A methionine on a helix of the target, an HPt domain-containing protein, lies beneath two phenylalanines of a 74-residue minibinder. Elsewhere on the site, target arginines meet acidic side chains from the binder's first and third helices and its tail. All structures and changes in binding described here are computed, not measured.

Target sequence: MRIPANPKPPVVDKAFLLELELDREQGNGCRQVFVDDFIAGLPRRVDRLRLALSTADTAGALAAARALKVSSQMVGAERLAGLMLDLEEELRGPAYEAETIRLPKLAVVFYTPVNRCAMRTADHLQAAPFAAVS

Starting binder: SEGLRRFVRIFRDNLAEMKEDKFAPLRDEFEALGRDLEATDSAPDAESEDGRAAPRDIQRRLADVARQIDDLLD

Folding the sequences together gives this model.
């Protein structure tokens, strides 16, 4: 098998969601600060990545993917972080095409999965953990 | 605090790959955060008084760094 099926990480780590709900019940805003910053910055960070890929800016795309990976990890967004790791591997991997061809292709390949995952991540972080447990 | 150690390691590893000179102050910041966490580990029973960087202070600094990365990329 050339491409084995990778087990997908959860959209958001369940332990993080539980701790976030406990913080909310106790009036502790520590994790909520990270969540608020993540959600507010998400459209900007996704668009920065899309633009760098679409304009064949390899250094910019690597930096944008890493920045999005880091912010995702801060809120337990393991699936989005995994997508960014996959993209980093694509960007660092051997290039058999000119970057002006390869990077826009990556933008097309990653567009739907990244946007879908980002939307689902925001939904998980804003939803009540009780609903997730039910 | 265990979650904070994981986050500092993640930031440090990612910043090490961002080699442009404009990221150097952030790399230095994460090296300092790592040292502050190691100081906390050396006195695990010491709360804010003996620790130079309380866990909450480190958490705040981590959030600031994420915003600083955004500013540098814009």
């Amino acid at each position: 098998m050339r491409i084995p099926a990778n087990p997908k990480p959860p959209v958001v780590d369940k332990a993080f969601l539980l701790e976030l709900e406990l913080d909310r019940e106790q009036g502790n805003g520590c994790r909520q600060v990270f969540v608020d910053d993540f959600i507010a910055g998400l459209p900007r960070r996704v668009d920065r990545l899309r633009l760098a890929l679409s304009t064949a800016d390899t250094a910019g795309a690597l930096a944008a993917a890493r920045a999005l990976k880091v912010s995702s990890q801060m809120v337990g967004a393991e699936r989005l972080a995994g997508l960014m790791l996959d993209l980093e591997e694509e960007l660092r991997g051997p290039a058999y095409e000119a970057e002006t061809i390869r990077l826009p292709k990556l933008a097309v390949v990653f567009y739907t999965p990244v946007n879908r995952c980002a939307m689902r991540t925001a939904d998980h972080l804003q939803a009540a953990p009780f609903a997730a447990v039910s | 605090s265990e979650g904070l150690r994981r986050f500092v390691r993640i930031f440090r590893d990612n910043l090490a790959e961002m080699k442009e000179d404009k990221f150097a102050p952030l790399r230095d910041e994460f090296e300092a955060l790592g040292r502050d966490l190691e100081a906390t580990d050396s006195a695990p029973d010491a709360e804010s008084e003996d620790g130079r960087a309380a866990p909450r202070d480190i958490q705040r600094r981590l959030a600031d760094v994420a915003r600083q990365i955004d500013d540098l990329l814009d």

## Variant 1

What does E17L + D74T do to the starting design?

Prediction: It is predicted to diminish binding. Binder E17, in helix 1, forms a salt bridge with target R66, and the terminal D74 pairs with target R44 and R48. Losing both charges is a plausible cause, though the variant cannot be placed reliably on the target.

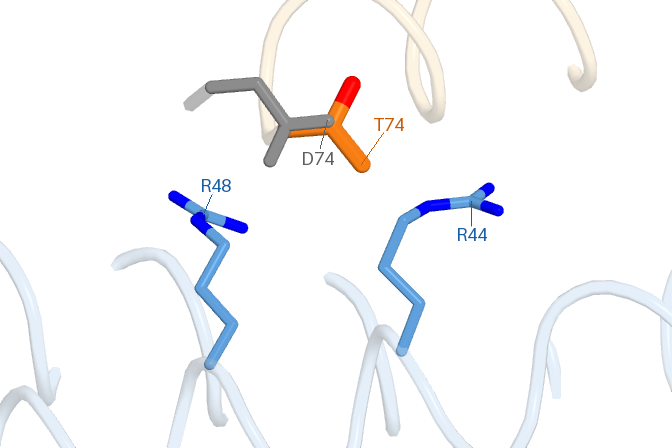
D74T beside target R44 and R48, with the old side chain gray, the new one orange and target residues blue. Only one of the repeated predictions is pictured each time, with dashes for its possible hydrogen bonds; the description keeps to bonds found in a majority of the models.

## Variant 2

How does N14E + L62V + D70E compare with the start?

Prediction: Weaker binding is predicted. Originally, binder N14 hydrogen-bonds to target K69 and touches V70. In helix 3, binder D70 pairs with target R45 and R48, while L62 has no lasting contact. The new arrangement is uncertain, so no single swap can be blamed.

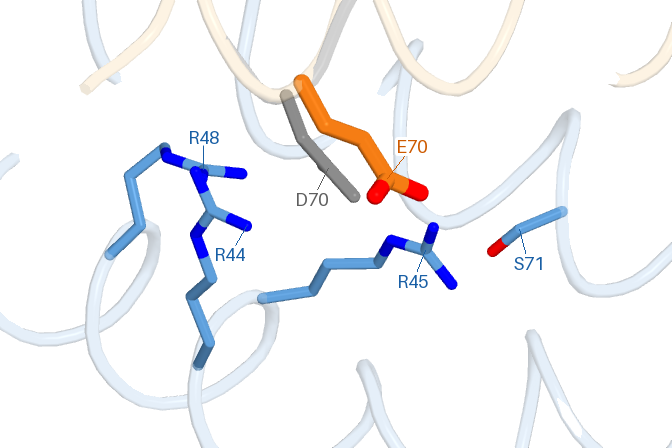
D70E, overlaid on the earlier pose, near target R44, R45, R48 and S71.

## Variant 3

What follows from E17L + L73Y?

Prediction: This variant is predicted to bind more weakly, leaving the start as the running best. Leucine cannot keep the salt bridge to target R66, and tyrosine adds bulk where binder L73 rests against target R48 and A63. Either could matter, but no dependable pose emerges.

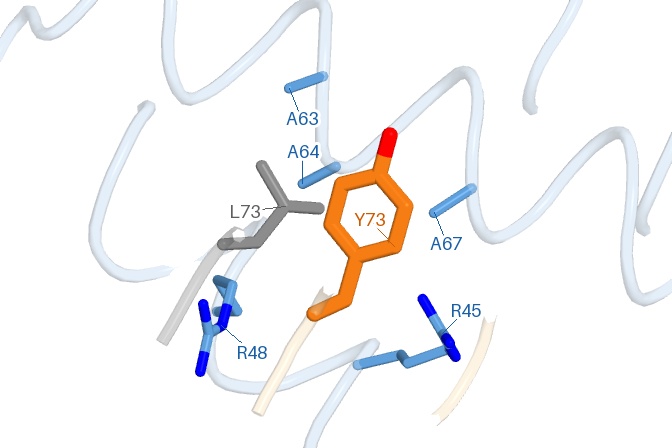
L73Y among target R45, R48, A63, A64 and A67.

## Variant 4

What is the effect of D71Y alone, in helix 3?

Prediction: The swap is predicted to boost binding greatly and is carried forward. Neither side chain holds a steady target contact, so the effect seems indirect. The binder shifts: its R6 and E20 gain salt bridges to target D13 and R66, and its R67 reaches target V33. Meanwhile, its D70 loses the bridge to target R48, and its L73 leaves R48 and A63.

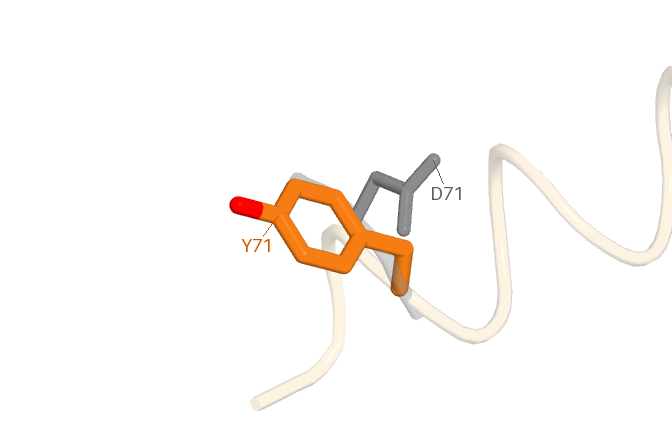
D71Y, with the old binder overlaid on the new pose and no target residue near enough to draw.

## Variant 5

How does N14Q, one carbon longer, fare?

Prediction: Much weaker binding is predicted. In the running best, binder N14 touches target V70 and hydrogen-bonds to Q73. Glutamine keeps that bond but loses V70, while binder R6 and I10 part from target E78 and Q73. The shorter amide probably lets helix 1 sit more snugly.

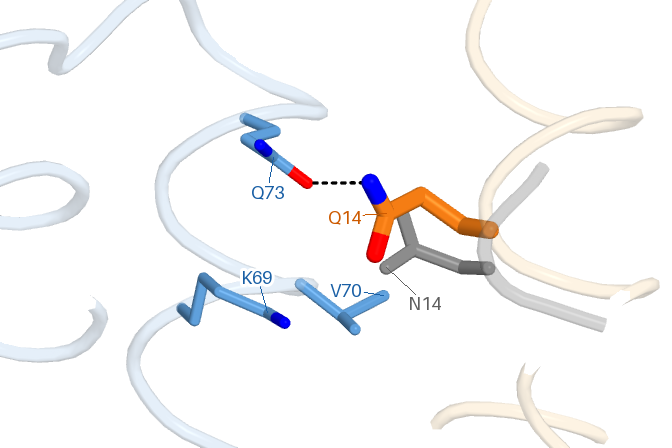
N14Q beside target K69, V70 and Q73.

## Variant 6

What happens with I10T + D74Q?

Prediction: The pair is predicted to diminish binding sharply. Binder I10, in helix 1, lies against target Q73, and D74 now pairs with target R44, R45 and R48. The swaps remove nonpolar surface and a charge. Both may count, though the variant's placement is too uncertain to tell.

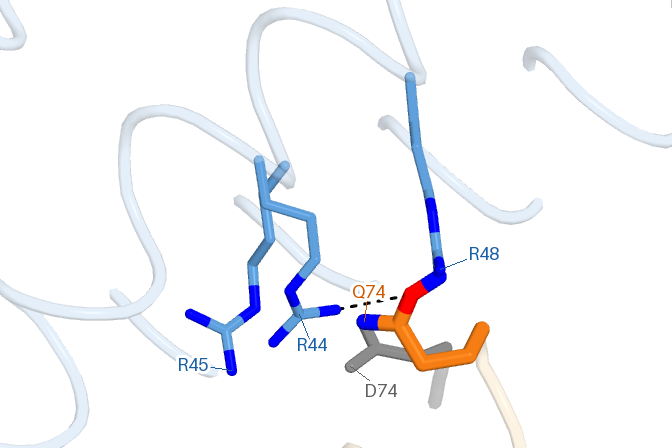
D74Q with target R44, R45 and R48.

## Variant 7

What does D50A + P55R + A63Y, all in helix 3, bring?

Prediction: The variant is predicted to bind more tightly, and all three swaps join the running best. Binder A63 touches only target F34, whereas tyrosine also reaches L20 and C30. Covering this nonpolar patch may outweigh a lost salt bridge between binder E17 and target K69. Positions 50 and 55 make no lasting contact, but their contribution cannot be excluded.

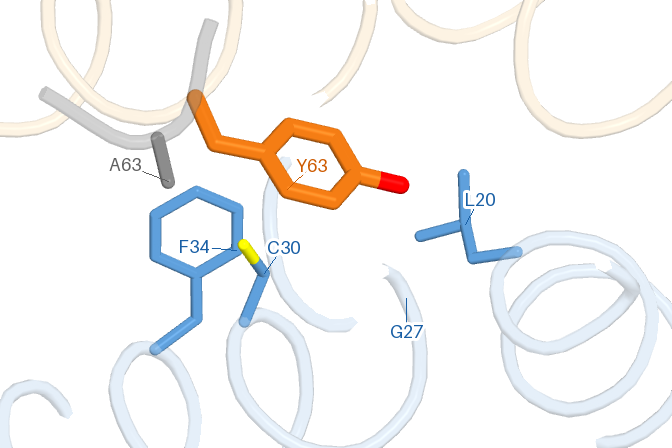
A63Y with target L20, G27, C30 and F34.

## Variant 8

How does N14E + M18L compare with the running best?

Prediction: It is predicted to bind more weakly. Binder N14 hydrogen-bonds to target K69 and Q73 and touches V70, while glutamate merely rests against Q73. In the binder's loop, leucine keeps methionine's contact with target R66. That makes position 14 the likelier cause, although the swaps are not separated.

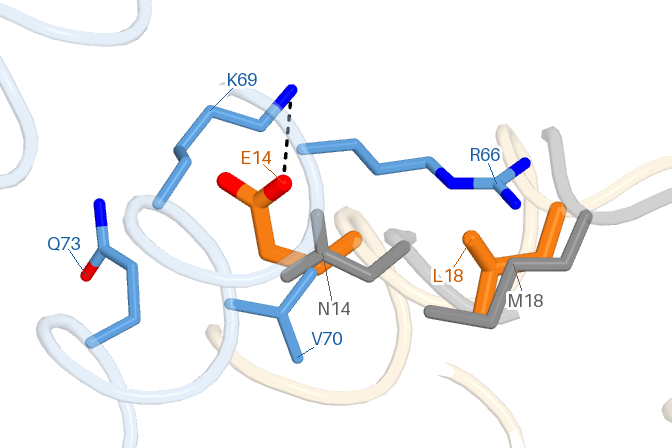
N14E + M18L near target R66, K69, V70 and Q73.

## Variant 9

What comes of trading a ring for a flexible chain with Y63M?

Prediction: Predicted binding is essentially unchanged, and tyrosine stays. Methionine keeps target C30 and F34 but gives up L20, suggesting that this patch accepts a sizeable nonpolar side chain with or without a ring.

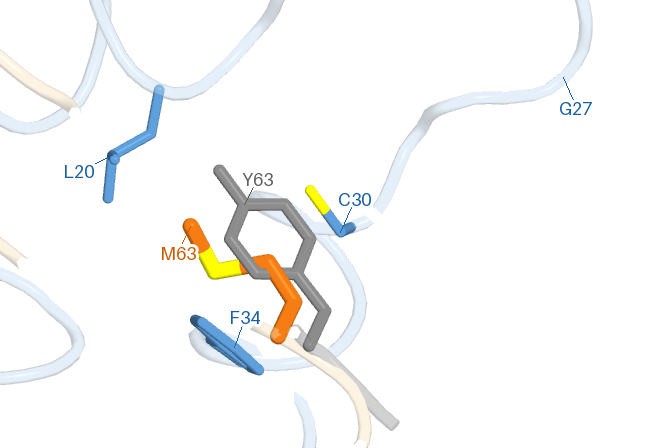
Y63M with target L20, G27, C30 and F34.

## Variant 10

What does I69M + D70I do near the end of helix 3?

Prediction: Binding is predicted to hold level, and neither swap is kept. Binder D70 pairs with target R45 and touches M74, whereas isoleucine leans on F34 and S71. Binder M69 only grazes target V70. New packing may offset the missing salt bridge, though contacts elsewhere change too.

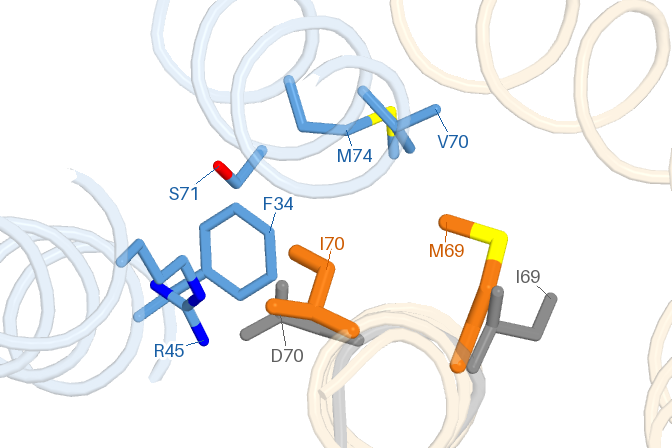
I69M + D70I near target F34, R45, V70, S71 and M74.

## Variant 11

How do the larger side chains of F7W + D70Y fare?

Prediction: They are predicted to diminish binding. In helix 1, tryptophan retains phenylalanine's contacts with target F16, L20, F34 and M74 and adds a hydrogen bond to the M74 backbone. Binder Y70 exchanges the bonds to target R45 for contact with F34 and S71. Variant 10 tolerates a similar exchange, so the contacts leave this result unexplained, though crowding is possible.

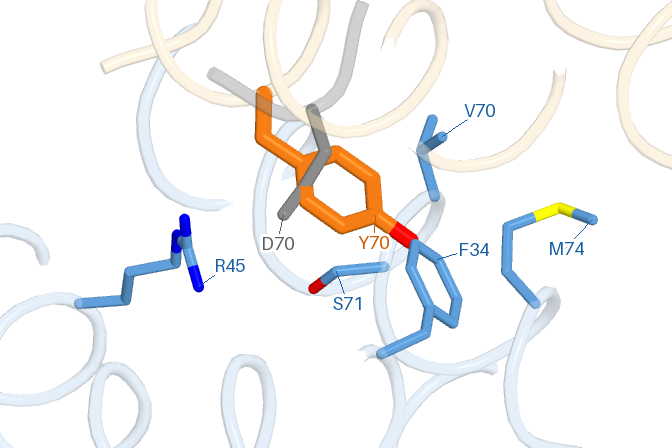
D70Y near target F34, R45, V70, S71 and M74.

## Variant 12

What results from Q59N + R67I + D74W?

Prediction: The variant is predicted to bind far more weakly. In helix 3, binder Q59 loses its hydrogen bond to the backbone of target L20, and binder R67 its salt bridge to target D37. At the tail, tryptophan makes broad contact, including target A64, A67 and L68, but cannot pair by charge with R44, R45 and R48. The binder shifts, and its R6 and F7 leave target F16. The added packing apparently fails to repay these losses.

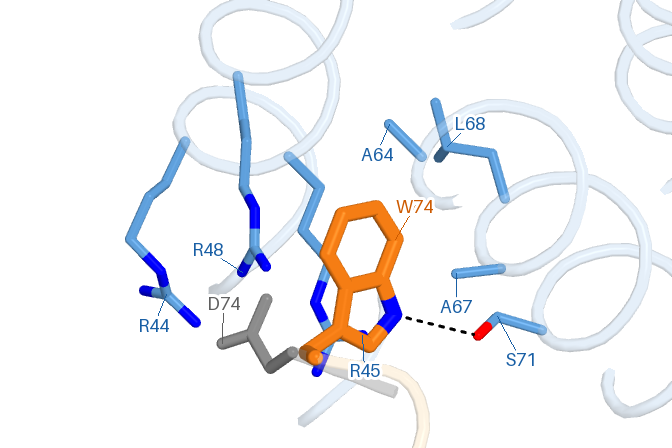
D74W among target R44, R45, R48, A64, A67, L68 and S71.

## Variant 13

What does removing a hydroxyl with Y63F do?

Prediction: No appreciable change in binding is predicted, so the running best stands. Phenylalanine keeps target L20 and C30 and touches R31 in place of F34. As with methionine, the hydroxyl appears dispensable.

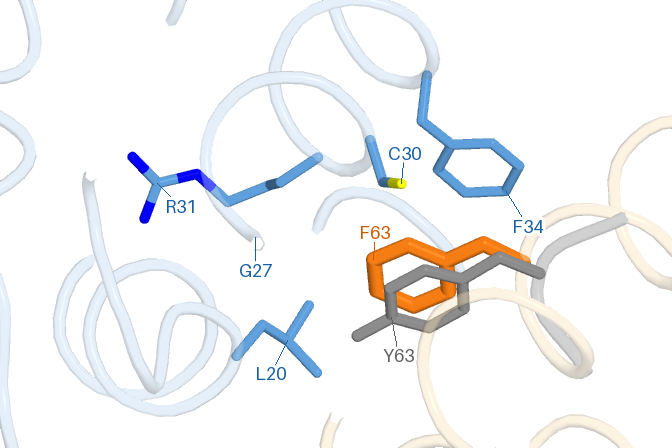
Y63F with target L20, G27, C30, R31 and F34.

## Variant 14

How do the smaller side chains of F7L + F11L fare in helix 1?

Prediction: They are predicted to boost binding greatly, and both are carried forward. Binder L7 keeps target F16, L20 and M74 but releases F34, while binder L11 keeps M74 and releases V70. Elsewhere, binder L4, I10 and E17 gain target L22, M74 and K69, respectively, and contacts with target R66 and V33 are lost. Leucines may let the helix settle better around the methionine, but neither swap is tested alone.

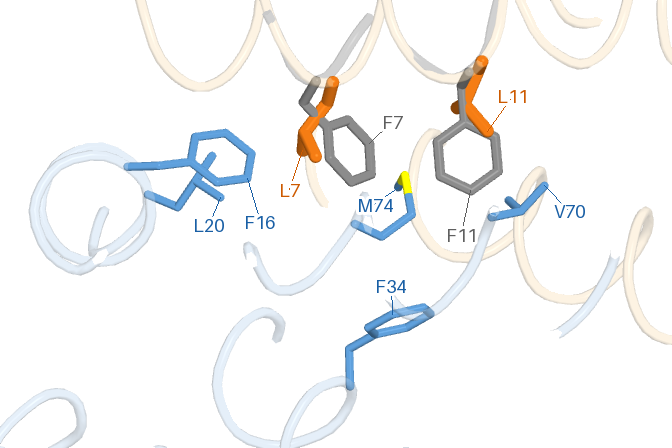
F7L + F11L with target F16, L20, F34, V70 and M74.

## Variant 15

What happens when Y63V + A66M moves bulk along helix 3?

Prediction: Weaker binding is predicted. Binder Y63 covers target C30, R31, F34 and M74, while valine reaches only V33 and F34. At binder position 66, methionine trades target M74 for V70 and S71. Binder L4 and R56 also lose target L22. Valine may be too small, methionine too large, or both.

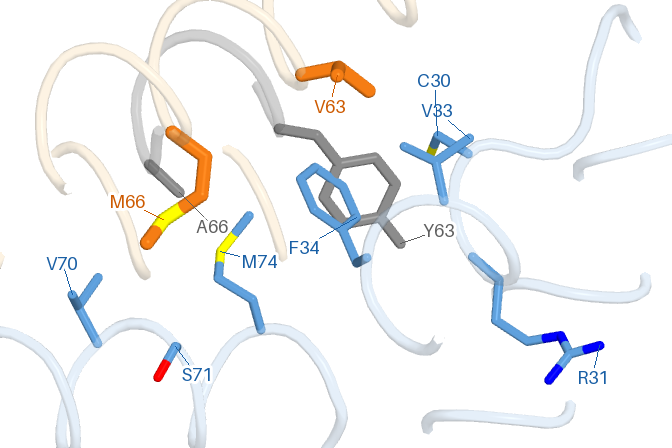
Y63V + A66M among target C30, R31, V33, F34, V70, S71 and M74.

## Variant 16

What is the effect of L7R + Y63F + D70N?

Prediction: The combination is predicted to diminish binding. Arginine keeps leucine's contacts and hydrogen-bonds to the backbone of target M74, but puts a charge among nonpolar residues. Binder N70 gives up target R45 for A67 and S71. Since Y63F and another loss of the D70 charge are tolerated earlier, L7R is the likeliest cause, though unproven.

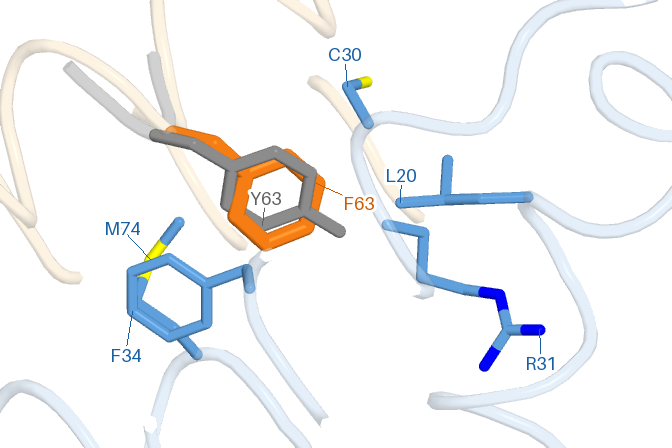
Y63F with target L20, C30, R31, F34 and M74.

## The overall best

Variant 14 is predicted to bind far more tightly than the start, and carries F7L + F11L + D50A + P55R + A63Y + D71Y.

Final binder: SEGLRRLVRILRDNLAEMKEDKFAPLRDEFEALGRDLEATDSAPDAESEAGRAARRDIQRRLYDVARQIDYLLD

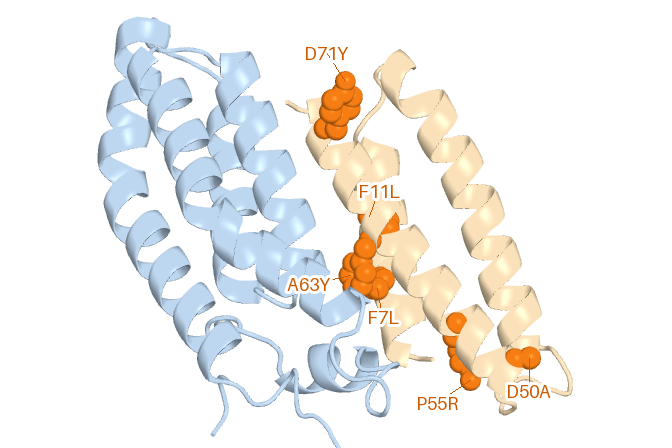
The final complex, with the target pale blue, the binder pale orange and side chains that differ from the start as orange spheres.

## What this target wants

The predictions favor nonpolar side chains around target M74, F16, L20 and F34: leucines at binder positions 7 and 11, and tyrosine, phenylalanine or methionine at 63. They also favor tyrosine over aspartate at 71, although no direct contact explains why.

Around that core, the favored design keeps a short amide at 14 for target Q73, isoleucine at 10 and glutamine at 59. Its arginines at 6, 56 and 67 face target acids, and it retains acids at 17 and 74, while the one at 70 seems more replaceable.

The clearest thing to avoid is lengthening binder N14. Evidence from combined swaps also argues against tryptophan or arginine at 7, valine at 63 together with methionine at 66, and removing the charges at 17, 67 or 74.